Side-chain replacements in a nanobody against a DUF2007 domain-containing protein

The starting design is a 122-residue nanobody (VHH) that sits against the helices and acidic C-terminal tail of a DUF2007 domain-containing protein from Verrucomicrobiota. Nothing here is measured; every structure and outcome is computed.

Target: MITVAECANVDEALMIKSMLAGSGIEALVPDEFTAQNAPPYLFAGRGVRVQVNEDDAQNAREIIASLEIEES

Starting design: QVQLVETGGGLVQAGGSLRLSCAASGNFSRLGLMGWYRQAPGKQRELVAAIQSNGAPYYADSVQGRFTISRDNAKNAVYLQMNSLTPEDTAVYFCNALSRRSRSPSDFVLYWGQGTQVTVSS

Numbering is sequential along each chain and follows no antibody scheme. Binder Leu33, Tyr37, Asn96, Leu98 and Leu110 gather around target Met15, while binder Arg45 forms a salt bridge with target Asp11. CDR2 lies further along the same helix, near target Ser18 and Met19. In CDR3, Phe108 rests on a hydrophobic patch including target Ile16 and Ile64, and Arg100 pairs its backbone with the target's tail. Each variant is made from, and compared with, the best design so far, called the reference.

1. As a result of Val109Asn and Leu110Thr, predicted affinity toward the target is lost. Binder Val109 packs against target Glu70, and binder Leu110 against target Asp11, Glu12 and Met15. The replacements trade this packing for hydrogen bonds to Glu70 and Glu12, respectively. Such bonds compete with water and may not repay the lost cover over Met15, though neither replacement is tested alone. Both are dropped.

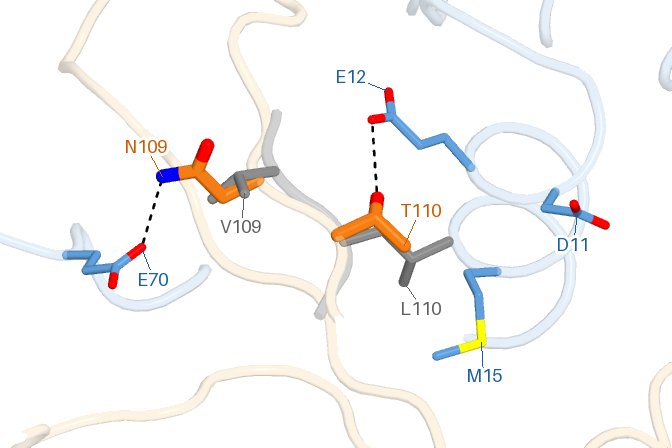
Leu110Thr and Val109Asn beside target Asp11, Glu12, Met15 and Glu70, with old side chains gray, new ones orange and target residues blue. Here and below, any dashes link polar atoms that lie close in one sampled model; the discussion ignores those that don't recur across predictions.

2. Here's what Arg103Lys does to this binder: it keeps predicted affinity about the same. Both side chains are long and positively charged, and both lie against target Ile69, so arginine's guanidinium group seems to add nothing special. The reference keeps Arg103.

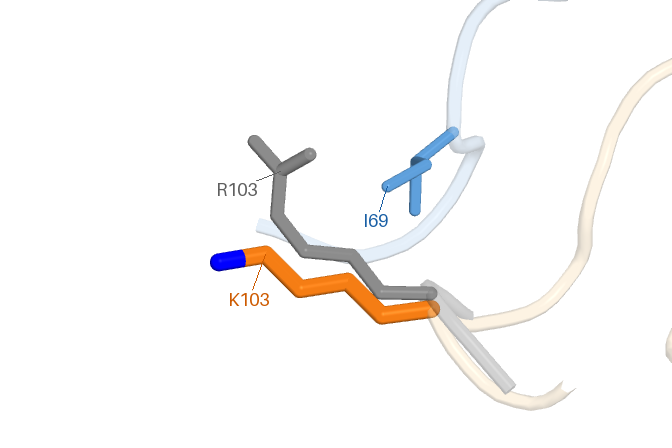
Arg103Lys beside target Ile69.

3. Carrying Phe28Leu, Tyr58Phe, Asn96His and Ser106Thr, the binder is predicted to bind less well than the reference. Binder Phe58 extends its packing to target Gly22, and binder His96 stays on target Met15. However, binder Thr106 lacks serine's hydrogen bond to the backbone of target Glu6, and binder Leu28 loses a faint touch on the tail. Elsewhere, binder Tyr37 stops packing against target Asp11. Any of these changes could contribute, and none is kept.

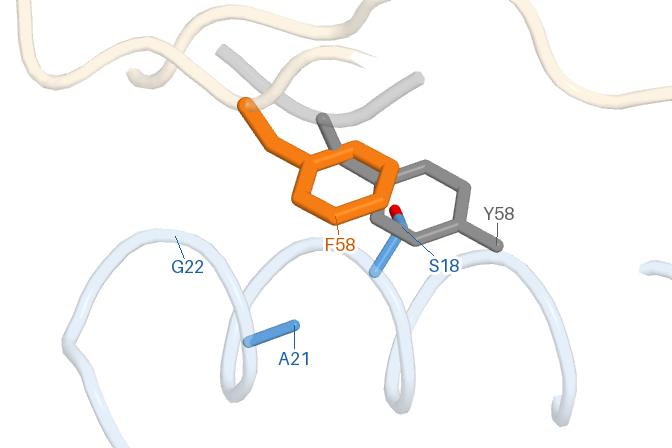
Tyr58Phe with target Ser18, Ala21 and Gly22.

4. Per the model, binding after Ser99Lys and Arg101Leu moves neither clearly up nor down. Both original residues only graze the tail. Binder Lys99 now lies against target Glu68 and forms a salt bridge with target Glu70, which binder Leu101 also contacts. One positive charge is added and another removed near this acidic stretch, so the effects may cancel. The reference stays.

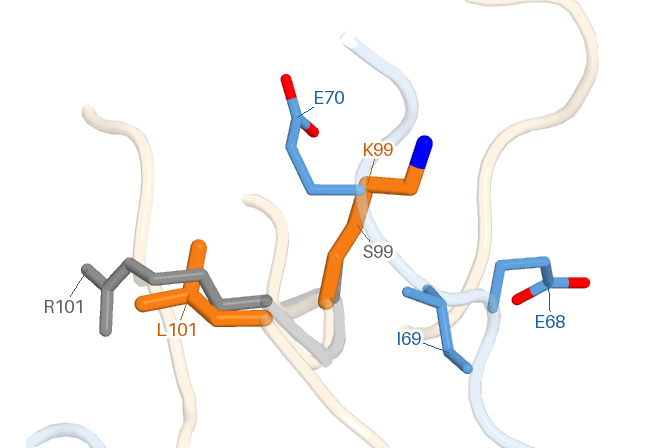
Ser99Lys and Arg101Leu alongside target Glu68, Ile69 and Glu70.

5. In the Asn27Tyr, Arg30His, Leu98Tyr and Leu110Ala variant, the binder's predicted hold on the target is far weaker. The complex cannot be modelled reliably, leaving only the old contacts as clues. Both binder leucines pack against target Met15, and binder Arg30 forms a salt bridge with target Glu68. Enlarging one leucine and shrinking the other plausibly spoils the central fit, while histidine gives up most of the charge. The set is discarded.

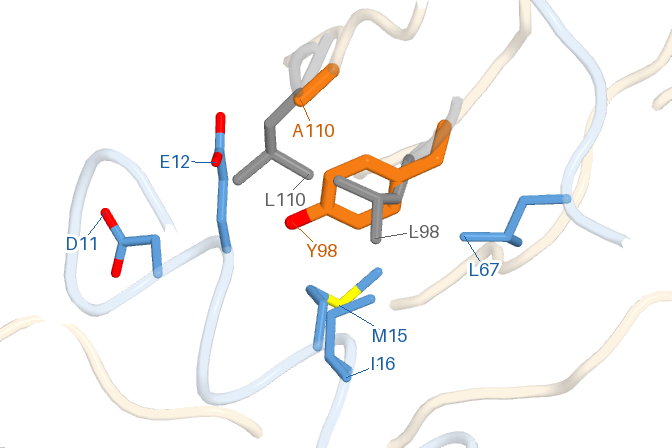
Leu98Tyr and Leu110Ala, laid onto the reference's pose, with target Asp11, Glu12, Met15, Ile16 and Leu67.

6. Under Ala50Pro and Asn96Glu, the interface is expected to become much weaker. Binder Glu96 keeps asparagine's contact with target Met15 but brings a negative charge close to target Asp11. Binder Pro50 packs more closely on target Ser18 than alanine does, yet proline generally suits a beta strand poorly. Repulsion, backbone strain or both could be responsible, and neither replacement is kept.

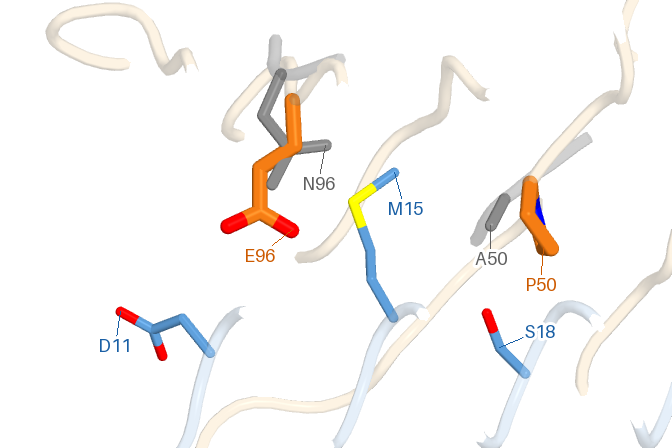
Asn96Glu and Ala50Pro near target Asp11, Met15 and Ser18.

7. As a result of Pro105Tyr, predicted affinity is gained. The proline has no lasting contact, whereas binder Tyr105 packs against target Arg61 and Ile64, hydrogen-bonds to the Arg61 backbone, and pairs its own backbone with that of target Glu6. Bridging a strand and a helix apparently outweighs the contacts lost by binder Arg103 and Ser106. This single replacement earns the credit, and the variant becomes the reference.

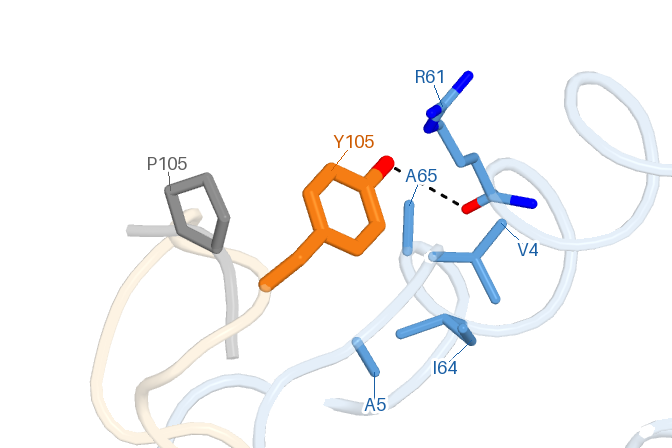
Pro105Tyr among target Val4, Ala5, Arg61, Ile64 and Ala65.

8. Here's what Ala50Thr, Tyr58His, Ser99Arg and Val109Ala do to this binder: together they raise predicted affinity. Binder Thr50 and His58 each add a hydrogen bond to target Ser18, whose hydroxyl suits polar partners. Binder Arg99 reaches further than serine, lying against target Glu68 and bonding to the backbone of target Ile69. Binder Ala109 retains valine's contact with target Glu70. The contributions cannot be separated, and all four enter the reference.

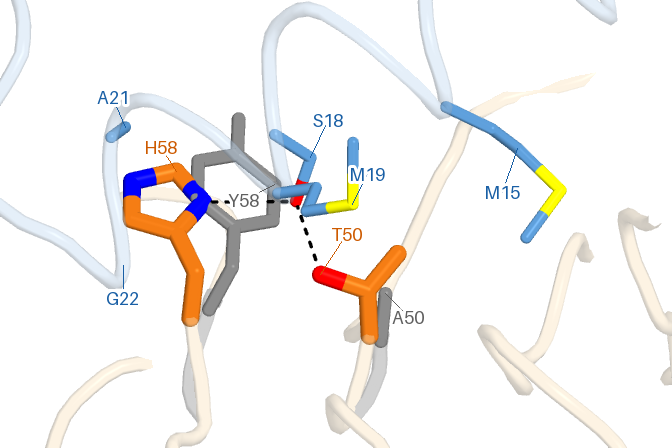
Tyr58His and Ala50Thr with target Met15, Ser18, Met19, Ala21 and Gly22.

9. Carrying Arg30His, Gly35Asp, Leu98Ile and Tyr105Trp, the binder is severely impaired in predicted binding. No trustworthy arrangement of the complex emerges. In the reference, binder Gly35 just brushes target Met15, so aspartate may force a charge into a tight, nonpolar spot. The other replacements all alter established contacts, including the salt bridge to target Glu68, so the cause remains open. None is carried forward.

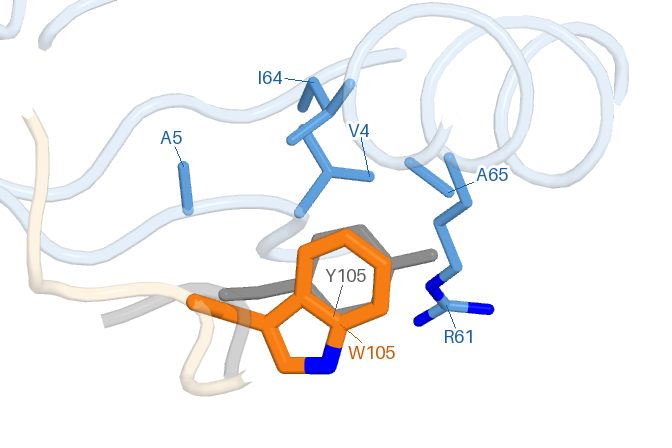
Tyr105Trp with target Val4, Ala5, Arg61, Ile64 and Ala65.

10. Per the model, binding after Arg99Ser and Tyr105Asp moves downward. Binder Ser99 again hardly reaches the tail. Binder Asp105 keeps the backbone pairing with target Glu6 but loses tyrosine's contacts with target Arg61 and Ile64, and no salt bridge to Arg61 takes their place. Either loss could matter, and the reference keeps its arginine and tyrosine.

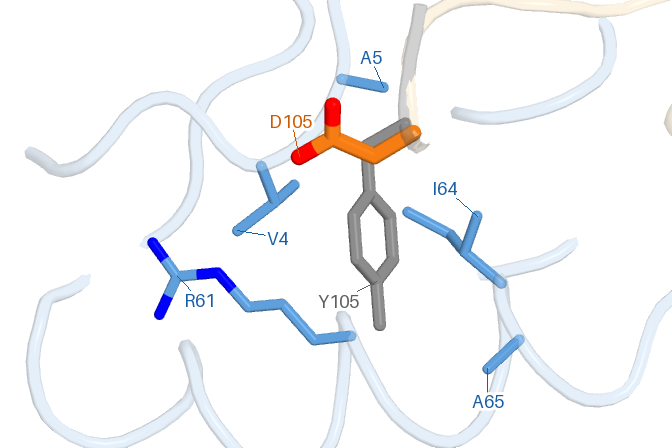
Tyr105Asp near target Val4, Ala5, Arg61, Ile64 and Ala65.

11. In the Gln52Met and Pro57Ala variant, the binder's modelled hold on the target is stronger. Binder Met52 gives up glutamine's hydrogen bonds to target Ser23 and the Met19 backbone, but packs against target Ile63 as well as Met19. A flexible nonpolar side chain seems well suited there. Binder Ala57, like the proline, only skims target Gly22, though it could help through backbone flexibility. The backbones of binder Ser29 and Arg30 also gain hydrogen bonds to target Glu68. Both replacements join the reference.

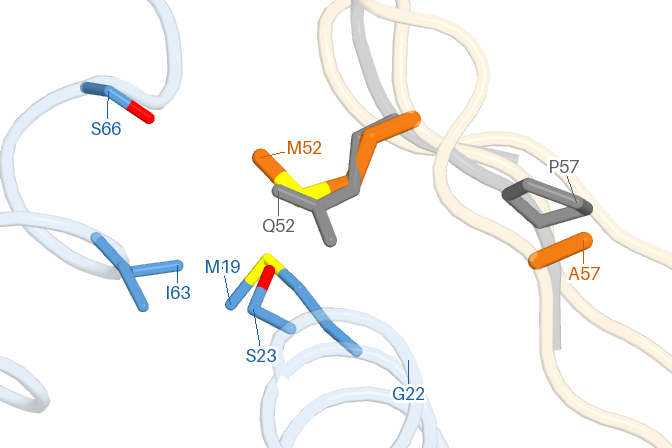
Gln52Met and Pro57Ala with target Met19, Gly22, Ser23, Ile63 and Ser66.

12. Under Tyr105Leu, the interface is expected to become neither appreciably stronger nor weaker. Leucine loses tyrosine's hydrogen bonds but still packs against target Arg61 and Ile64, adding Ala65, while binder Ser106 recovers its bond to target Glu6. Taken with the proline and aspartate results, this suggests that covering the helix matters more than the hydroxyl or the backbone pairing. The reference keeps Tyr105.

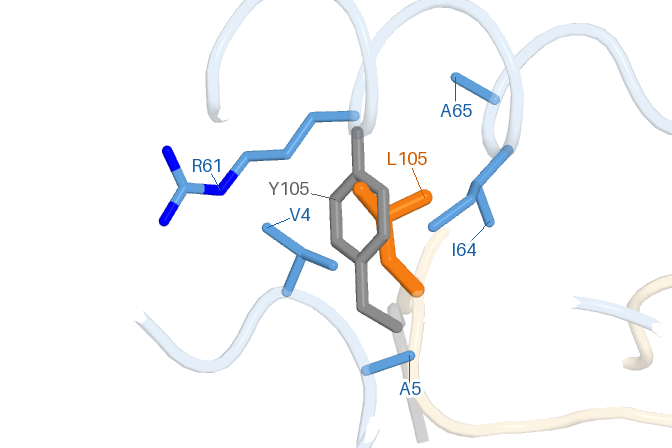
Tyr105Leu beside target Val4, Ala5, Arg61, Ile64 and Ala65.

13. As a result of Ser29Asp, Asn96Gln, Leu98Asp and Arg101Pro, much predicted affinity is lost. The binder can no longer be placed with any certainty. In the reference, binder Leu98 sits among target Glu12, Met15, Ile16 and Leu67, an unwelcoming setting for aspartate. Binder Ser29 and Arg101 engage target Glu68 and Glu70, so making the binder more negative there probably adds to the damage. All four are dropped.

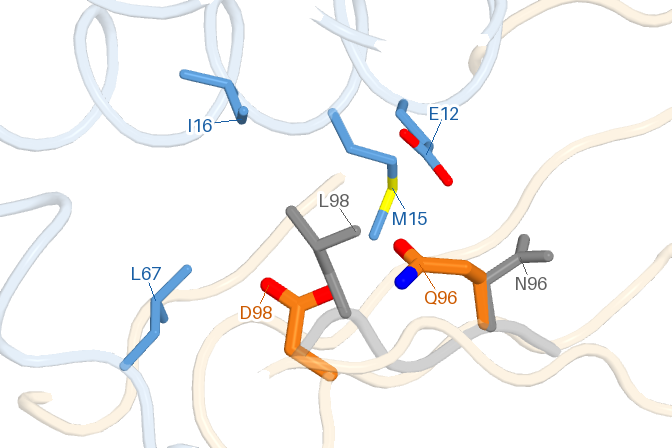
Leu98Asp and Asn96Gln, laid onto the reference's pose, with target Glu12, Met15, Ile16 and Leu67.

14. Here's what Phe28Tyr does to this binder: it leaves computed affinity essentially unchanged. Either ring makes only glancing contact with target Glu68, and the added hydroxyl finds no partner on the target. The reference keeps Phe28.

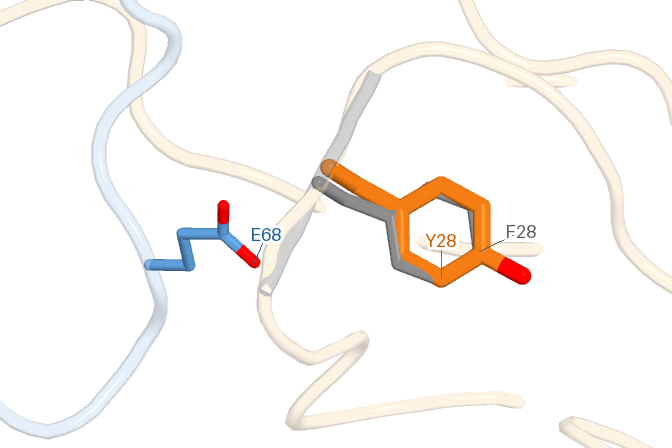
Phe28Tyr near target Glu68.

15. Carrying Thr50Arg and Tyr111Thr, the binder is predicted to bind far less well than the reference. Binder Arg50 still hydrogen-bonds to target Ser18, but its packing shifts from target Met15 to Met19. Binder Thr111 loses tyrosine's hydrogen bond to target Glu70, and binder Ser29 and Arg30 lose theirs to target Glu68. Crowding by arginine or a loosened tail could explain the drop. Neither replacement is kept.

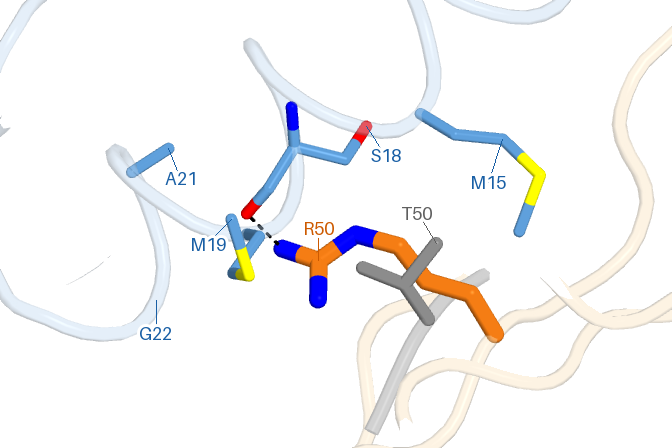
Thr50Arg with target Met15, Ser18, Met19, Ala21 and Gly22.

16. Per the model, binding after Ala57Gly stays about level with the reference. Both residues scarcely reach target Gly22, so the methyl group appears to contribute little. The reference keeps Ala57.

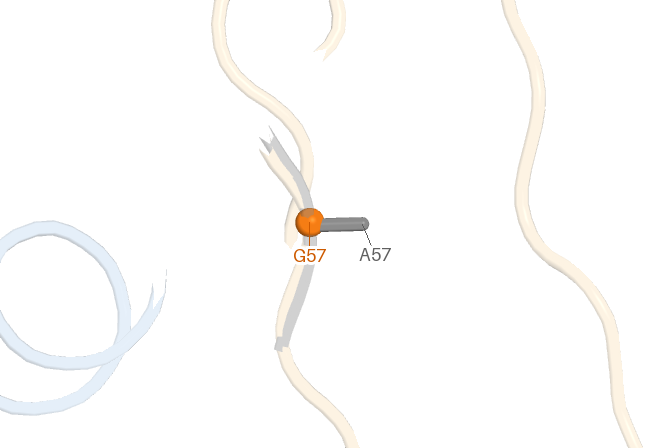
Ala57Gly, with no target residue close enough to be drawn.

The best design overall is variant 11, which is predicted to bind far better than the start. It carries Ala50Thr, Gln52Met, Pro57Ala, Tyr58His, Ser99Arg, Pro105Tyr and Val109Ala.

Final design: QVQLVETGGGLVQAGGSLRLSCAASGNFSRLGLMGWYRQAPGKQRELVATIMSNGAAHYADSVQGRFTISRDNAKNAVYLQMNSLTPEDTAVYFCNALRRRSRSYSDFALYWGQGTQVTVSS

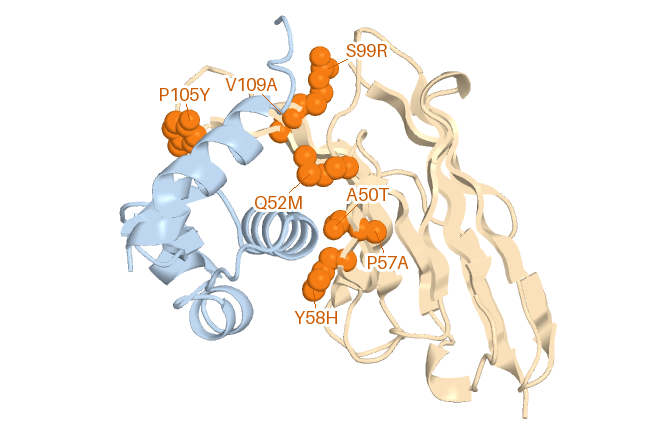
The whole final complex, with the target pale blue, the binder pale orange and side chains that differ from the start as orange spheres.

So what does this target want? The predictions favor a nonpolar center, with binder Leu33, Tyr37, Leu98 and Leu110 around target Met15, and binder Phe108 against target Ile16 and Ile64. Every variant that changes binder Leu98 or Leu110 fares worse, although always with other replacements present. The clearest individual lesson is at binder position 105, where a side chain that covers target Arg61 and Ile64 is favored, and tyrosine and leucine serve about equally.

On evidence from combined replacements, the predictions also favor modest polar residues at binder positions 50 and 58 to bond with target Ser18, and methionine at binder position 52 to span target Met19 and Ile63. The acidic tail is held by hydrogen bonds from binder Ser29, Arg30, Arg100 and Tyr111, and by salt bridges from binder Arg99 and Arg101. Binder positions 28, 57 and 103 tolerate conservative replacements.

The same predictions argue against acidic residues at binder positions 35, 96, 98 and 105, proline or arginine at position 50, and giving up the tail's hydrogen bonds, though none of these is tested in isolation. A new hydrogen bond or salt bridge does not by itself ensure better predicted binding, particularly when it comes at the cost of packing around target Met15.